# Mutating a minibinder against thiamine-phosphate synthase

The starting design was a 69-residue minibinder that laid its second and third helices against thiamine-phosphate synthase from Shouchella clausii and reached toward the enzyme's strands with its C-terminal tail. All structures and outcomes here were computed, not measured in an assay.

Target: MKPFRLYAITGEEFHPGRDVVEVMEEAIQGGVDIIQLRDKTSSKKAVLEKARRLKKLAADYGIPFIVNDHIDVALAVDASGVHVGQDDLPLPEVRKLLGPDKIIGVSTHKLEEALEAEKNGADYIGVGPIFPTNSKADVVDPVTTAYIREVKEHVTIPFVAIGGIKRHNVREVIEAGAEAICVITEIVAARDVKAASQALLAAMEEASQ

Starting binder: SRRYEEFLRRVEQSPPGDQERLRQKAEDMMENARSAAAKRGGTPEEEQALLEQVYQALPAALAGNADSF

In silico complex, binder last:
Amino acid sequence: MKPFRLYAITGEEFHPGRDVVEVMEEAIQGGVDIIQLRDKTSSKKAVLEKARRLKKLAADYGIPFIVNDHIDVALAVDASGVHVGQDDLPLPEVRKLLGPDKIIGVSTHKLEEALEAEKNGADYIGVGPIFPTNSKADVVDPVTTAYIREVKEHVTIPFVAIGGIKRHNVREVIEAGAEAICVITEIVAARDVKAASQALLAAMEEASQ
Amino acid sequence: SRRYEEFLRRVEQSPPGDQERLRQKAEDMMENARSAAAKRGGTPEEEQALLEQVYQALPAALAGNADSF
């Protein structure tokens, strides 16, 4: 897959009354270069409809469109790929369903998961959560930027840092060795989605110098 | 709203440097919802319905639960 820097994920609950395609287009216009549909609550039919619209949007801009969890939806709309977690269908089975040419991303929370994903042919890994991302219902501790350094040292496939990344802390993430970040609310909940995307990229560029 | 009051209590528990950013995020989401309601007809009931959805989402936005795959 081509290098990417800013990975935006949908979260319609963070922009009630706004069209998800409009929000994600504003994000792309601000410099987002890969998008994901994440929808854990809608009916399968509703997820499929959104995926079709977002696939067309991404194709019009020439960027990858990723579907989270829903392998069947990804196949149905000919998405660029899927993203799965540690409790989802194992990577070899996902590859068998998608074939050799689709993108498969895998969430990882520790080095042995990252190494296993690489060994099994993941196209990229998620590295996180970097900062606190849960308040009470989930006891998963953040992996911190130490995990970024560990992945950078031992893993050769692309990785994207995720989990609590905001404009005010992104410098630390880049300085630890991340070249790509993934966010939800920092972009899709913003007053001006395009401007928020531009500001994140500017902060990442500044931190790289 | 009770959900908004819960959000404000959690903001008070955050480091002082974070509190303004968290309040601004909530204000941005509420203002976007008001604007969306206005485009859809602008009744007080429609605005309140969208604001209630914002309030429901604030704990996740604040805690970062939405920032996971």

On binder helix 2, Lys25 and Asp28 formed salt bridges with target Glu186 and Arg191. Binder Met29, Ala57, Ala60, Ala61 and Ala66 gathered around target Phe14, while binder Leu50, Gln53 and Val54 covered target Pro16. In the tail, Asp67 paired with target Lys166, and Phe69 lay among the target's strands.

Each candidate was made from the best design so far, the template. Mutated positions always belong to the binder.

## Arginine in place of Gln24, threonine in place of Asn65

After these mutations, predicted affinity was about the same. Position 24, on helix 2, had no lasting contact either way. In the tail, Thr65 gave up the asparagine's hydrogen bonds to target Thr133 and Asn134, and only grazed target Arg38 and Ile184. The binder's Lys25 salt bridge also went, suggesting that none of these links was essential. The template stayed.

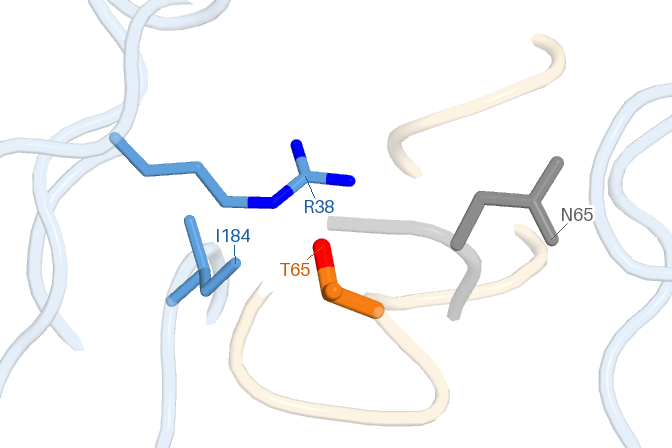
Threonine (orange) in place of Asn65 (gray), with target Arg38 and Ile184 (blue), the old binder overlaid on the new pose. In every panel, a dashed line is a polar contact in that particular model; the description keeps to bonds found in a majority of the models.

## Phenylalanine in place of Leu50, serine in place of Phe69

This pair seemed to leave predicted affinity far lower, with no reliable placement of the binder. Leu50, on helix 3, had covered target Pro16 and Gly17, and Phe69 had rested against target Ile9, His83, Ile162 and Cys182. Serine would fill that largely nonpolar pocket poorly, though the bulkier residue at 50 may also have mattered.

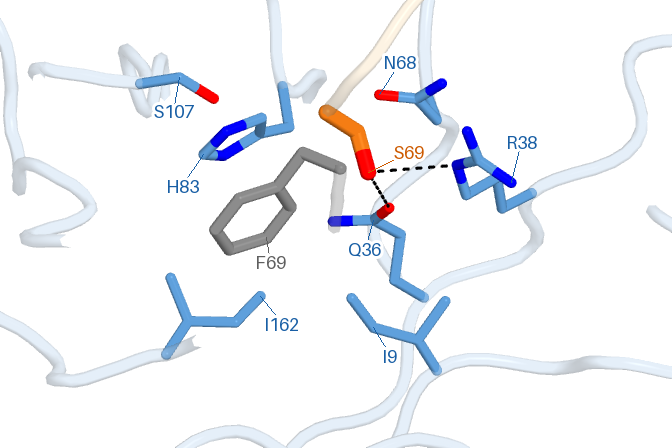
Serine in place of Phe69, with target residues including Ile9, His83 and Ile162.

## Isoleucine in place of Asp67, tyrosine in place of Ser68

Consider these tail mutations, which tended to leave modelled binding alone. The binder shifted, and Ile67 lay against target Asp138, giving up the aspartate's links to target Lys166 and Thr185. Tyr68 lost the serine's backbone hydrogen bond to target Arg38. New contacts from binder Leu22 and Leu62 to target Asn134 may have compensated. Neither mutation was kept.

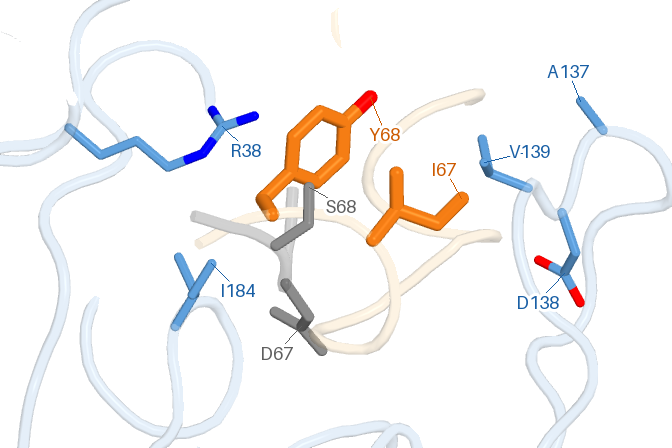
Isoleucine and tyrosine in place of Asp67 and Ser68, with target Arg38, Asp138 and Ile184, the old binder overlaid on the new pose.

## Serine in place of Met29, leucine in place of Asp67

Predicted binding after this pair: sharply reduced, with no dependable pose. Met29 had reached from helix 2 to target Phe14 and Ala189, a nonpolar patch that a short, polar serine would struggle to cover. Leu67 also removed the charge facing target Lys166, although the isoleucine candidate had tolerated that loss.

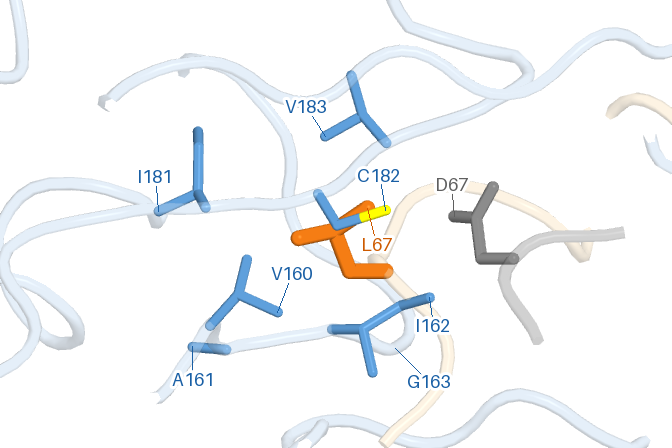
Leucine in place of Asp67, overlaid on the earlier pose, with target Ile162, Gly163 and Cys182.

## Glutamates in place of Lys25 and Asn32

With both glutamates on helix 2, the binder showed a large loss in computed affinity and could not be placed with confidence. Lys25 had paired with target Glu186, and Asn32 had hydrogen-bonded to the backbone of target Ala190. Plausibly the first mutation turned attraction into repulsion, and the second removed a useful hydrogen-bond donor.

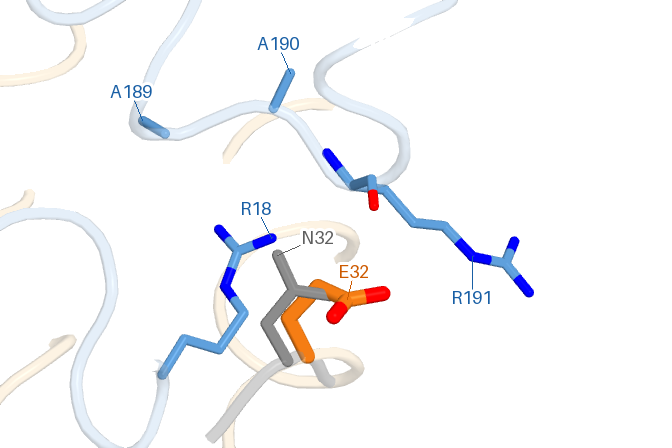
Glutamate in place of Asn32, with target Arg18, Ala190 and Arg191.

## Valine in place of Arg40, methionine in place of Gln53

After these mutations, predicted affinity was lower. Val40, on helix 2, lost the arginine's faint touch on target Gly17, while Met53, on helix 3, sat on target Pro16 as glutamine had. Such small contact changes did not explain the decline.

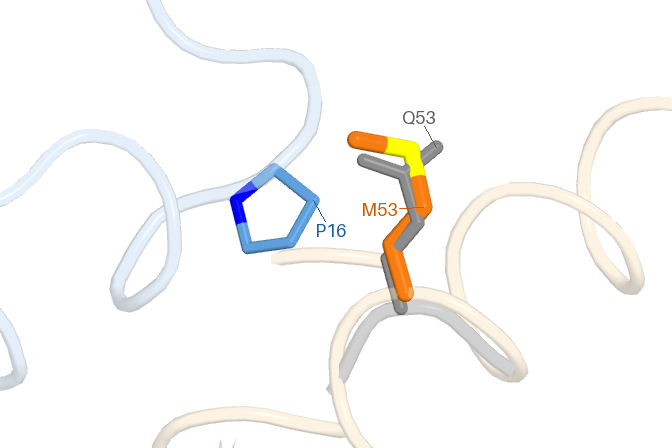
Methionine in place of Gln53, with target Pro16.

## Glutamine in place of Ala63, tryptophan in place of Ala66

These larger side chains appeared to leave modelled affinity lower. At the end of helix 3, Gln63 settled against target Thr133, Asn134 and Ser135, a loop that alanine had merely brushed. Trp66 left target Phe14 for Pro129 and Thr133, and binder Asp67 lost its links to target Lys166 and Thr185. The rearranged tail may have cost more than the new contacts returned.

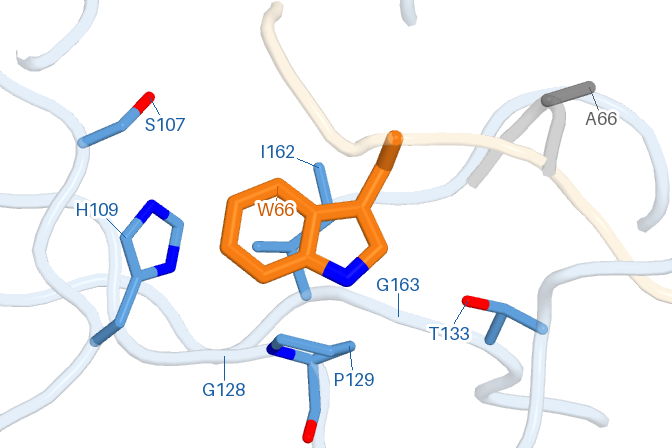
Tryptophan in place of Ala66, with target Pro129 and Thr133, the old binder overlaid on the new pose.

## Glutamate in place of Lys25, phenylalanine in place of Leu50

Take this combination, which greatly worsened predicted binding and left the pose uncertain. Glu25 could have repelled target Glu186, and a rigid ring may have fitted target Pro16 and Gly17 less well than leucine. Each mutation had now appeared in two heavy losses, but never alone.

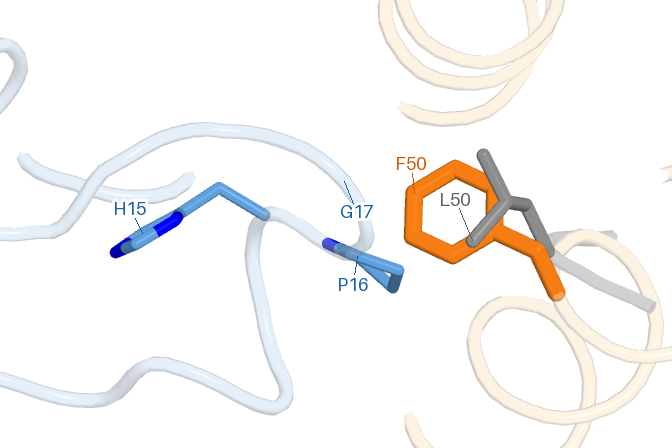
Phenylalanine in place of Leu50, overlaid on the earlier pose, with target His15, Pro16 and Gly17.

## Valine in place of Ala57, leucine in place of Asp67

Computed binding after these mutations: much reduced, without a trustworthy pose. Ala57 had held helix 3 close to target Glu13 and Phe14, where a branched valine may have lacked room. Leu67 again removed the partner of target Lys166, so the blame could not be assigned.

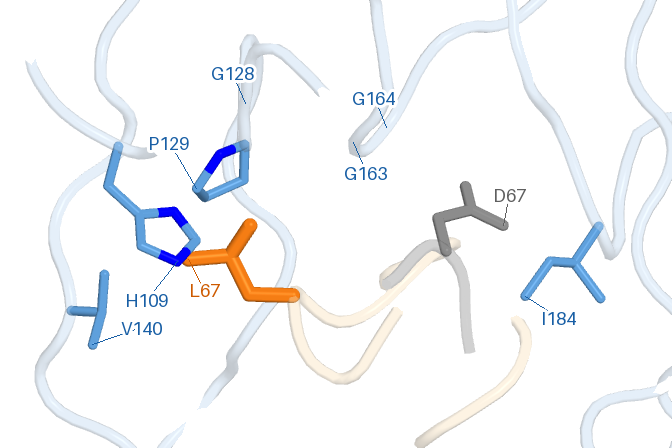
Leucine in place of Asp67, overlaid on the earlier pose, with target Pro129, Gly163 and Ile184.

## Methionine in place of Ala66, histidine in place of Asp67

With this pair, the binder showed a large predicted loss in affinity against the template. Met66 came away from target Phe14, and His67 kept none of the aspartate's contacts. The links from binder Ser68 to target Arg38 and binder Lys25 to target Glu186 also disappeared. As with tryptophan, bulk at 66 may have unseated the tail.

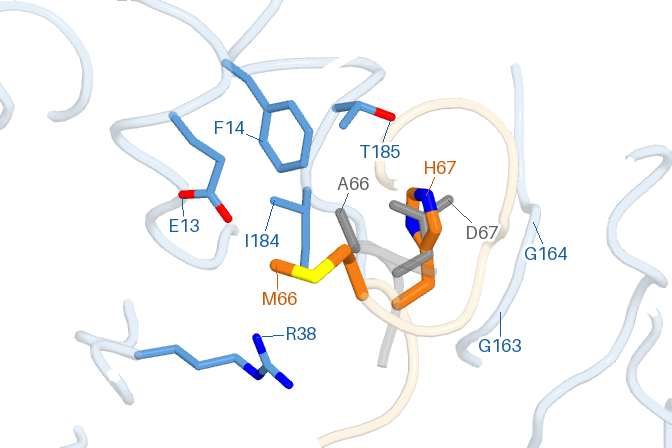
Methionine and histidine in place of Ala66 and Asp67, with target Phe14, Arg38 and Thr185.

## Isoleucine in place of Met29, glutamine in place of Ala36

After these helix 2 mutations, expected affinity was far lower, and no convincing pose emerged. Isoleucine is hydrophobic but may have lacked methionine's reach toward target Phe14 and Ala189. Glutamine could equally have crowded target Gly17, where alanine had rested.

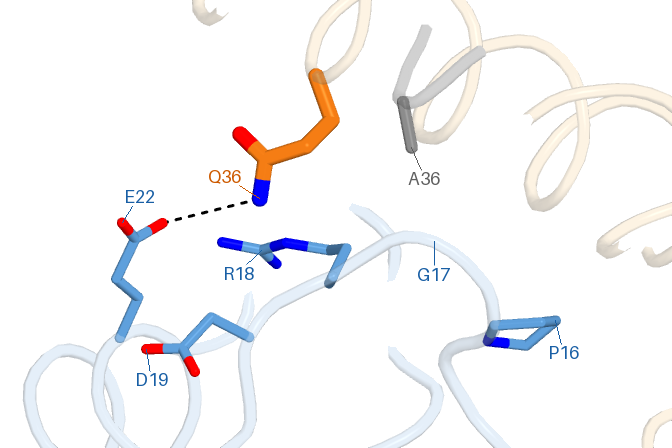
Glutamine in place of Ala36, with target Pro16, Gly17 and Arg18.

## Glutamate in place of Ser35, aspartate in place of Asn65

These two acids seemed to leave predicted affinity higher. Ser35, on helix 2, had made no lasting contact, whereas Glu35 formed a salt bridge with target Arg191. Asp65 left target Thr133 and Asn134 to lie against Val183 and Ile184, hydrogen-bonding to the backbone of target Ile184 and Thr185. Backbone amides suit a carboxylate, which may explain the move.

The binder shifted, and its Asn32 and Arg40 gained hydrogen bonds to target Arg191 and Gly17, respectively. Its Lys25 salt bridge and the packing of its Ala66 and Asp67 were lost. Both mutations entered the template, sharing the credit.

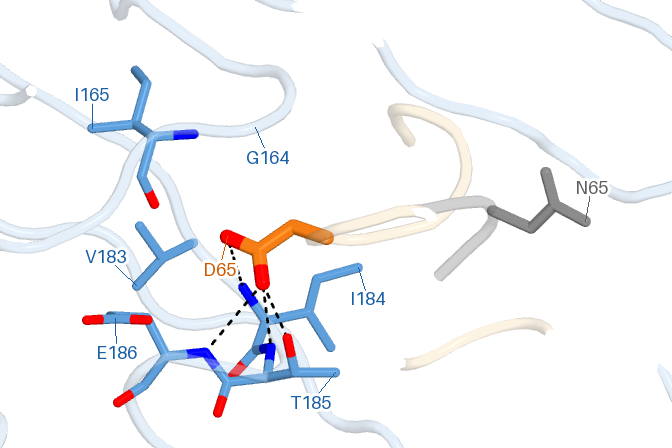
Aspartate in place of Asn65, with target Val183, Ile184 and Thr185, the old binder overlaid on the new pose.

## Tyrosines in place of Met29 and Gly64

Consider these two rings, which made modelled binding far worse than the new template's and left the placement unresolved. Tyrosine may have fitted the patch at target Phe14 less well than flexible methionine. Gly64 had only skimmed target Lys166 and Thr185, but its backbone freedom may have helped the tail turn.

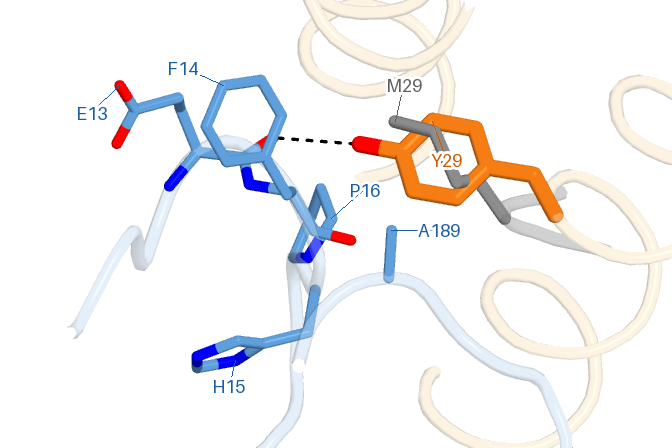
Tyrosine in place of Met29, with target Phe14, Pro16 and Ala189.

## Serine in place of Arg21, alanine in place of Glu31

Predicted binding after this trimming of helix 2: improved. Ser21 gave up the arginine's hydrogen bond to target His168, and Ala31 still touched target Arg191 but lost the salt bridge. Meanwhile, binder Ser14 gained a hydrogen bond to target Asn134, and the backbone of binder Gly17 gained one to target His168. Removing a long, positive side chain near target Lys166 may have let this end settle closer. Both mutations were carried forward.

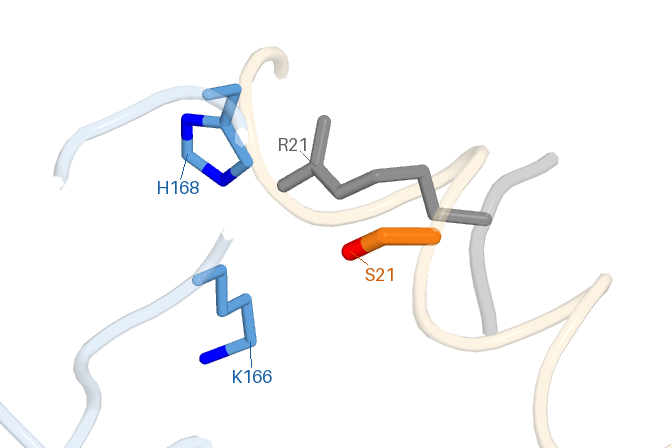
Serine in place of Arg21, with target Lys166 and His168.

## Leucine in place of Ala61, tryptophan in place of Phe69

With this pair, the binder showed a gain in computed affinity over the template. Leu61, on helix 3, met target Thr185, whereas alanine had touched Phe14. Of the phenylalanine's partners in the target's strands, Trp69 kept only Ser107, so its contacts did not explain the gain. Elsewhere, binder Asp18 formed a salt bridge with target Lys166 and binder Ser21 leaned on it, perhaps offsetting the renewed approach of the binder's positive Lys25. Both mutations were kept.

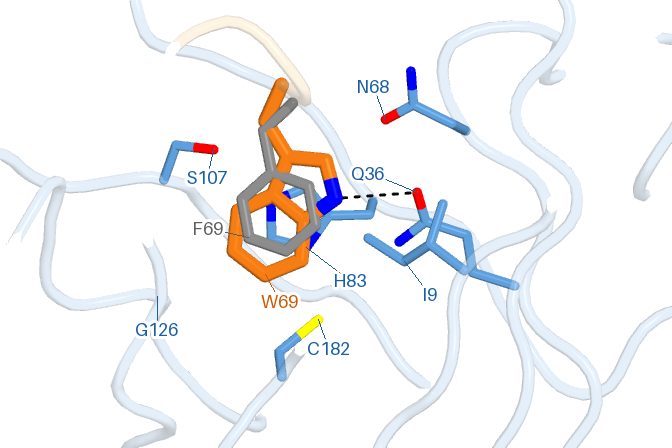
Tryptophan in place of Phe69, with target residues including Ile9, His83 and Ser107.

## The final design and what the target wanted

The best design carried Ser21, Ala31, Glu35, Leu61, Asp65 and Trp69. It was predicted to bind far better than the start, with a confidently modelled interface.

Final binder: SRRYEEFLRRVEQSPPGDQESLRQKAEDMMANAREAAAKRGGTPEEEQALLEQVYQALPALLAGDADSW

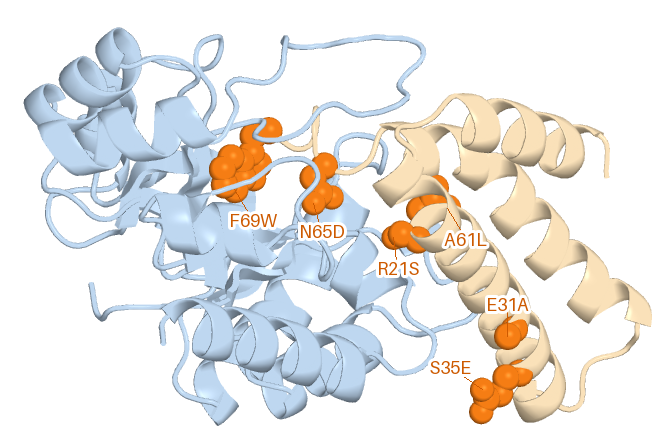
The final complex, with the target pale blue, the binder pale orange and the mutated side chains as orange spheres.

The predictions favored a close nonpolar fit over target Phe14, Pro16 and Gly17, supplied by a flexible methionine at binder position 29, leucine at 50, and alanines at 36 and 57. Beside it, they favored binder Asp28, Asn32 and Glu35 around target Arg191, and binder Lys25 opposite target Glu186. Small residues at binder positions 21 and 31 did well together, as did leucine at 61 with tryptophan at 69. In the tail, the preferred arrangement set Asp65 against the backbone of target Ile184.

The predictions argued against acids at binder positions 25 and 32, replacing Met29, adding bulk at 36, 50, 57, 64 or 66, and a small polar residue at 69. Asp67 was the safer choice over leucine or histidine, although isoleucine was tolerated alongside Tyr68. Because every candidate carried two mutations, each single-position preference remained an inference.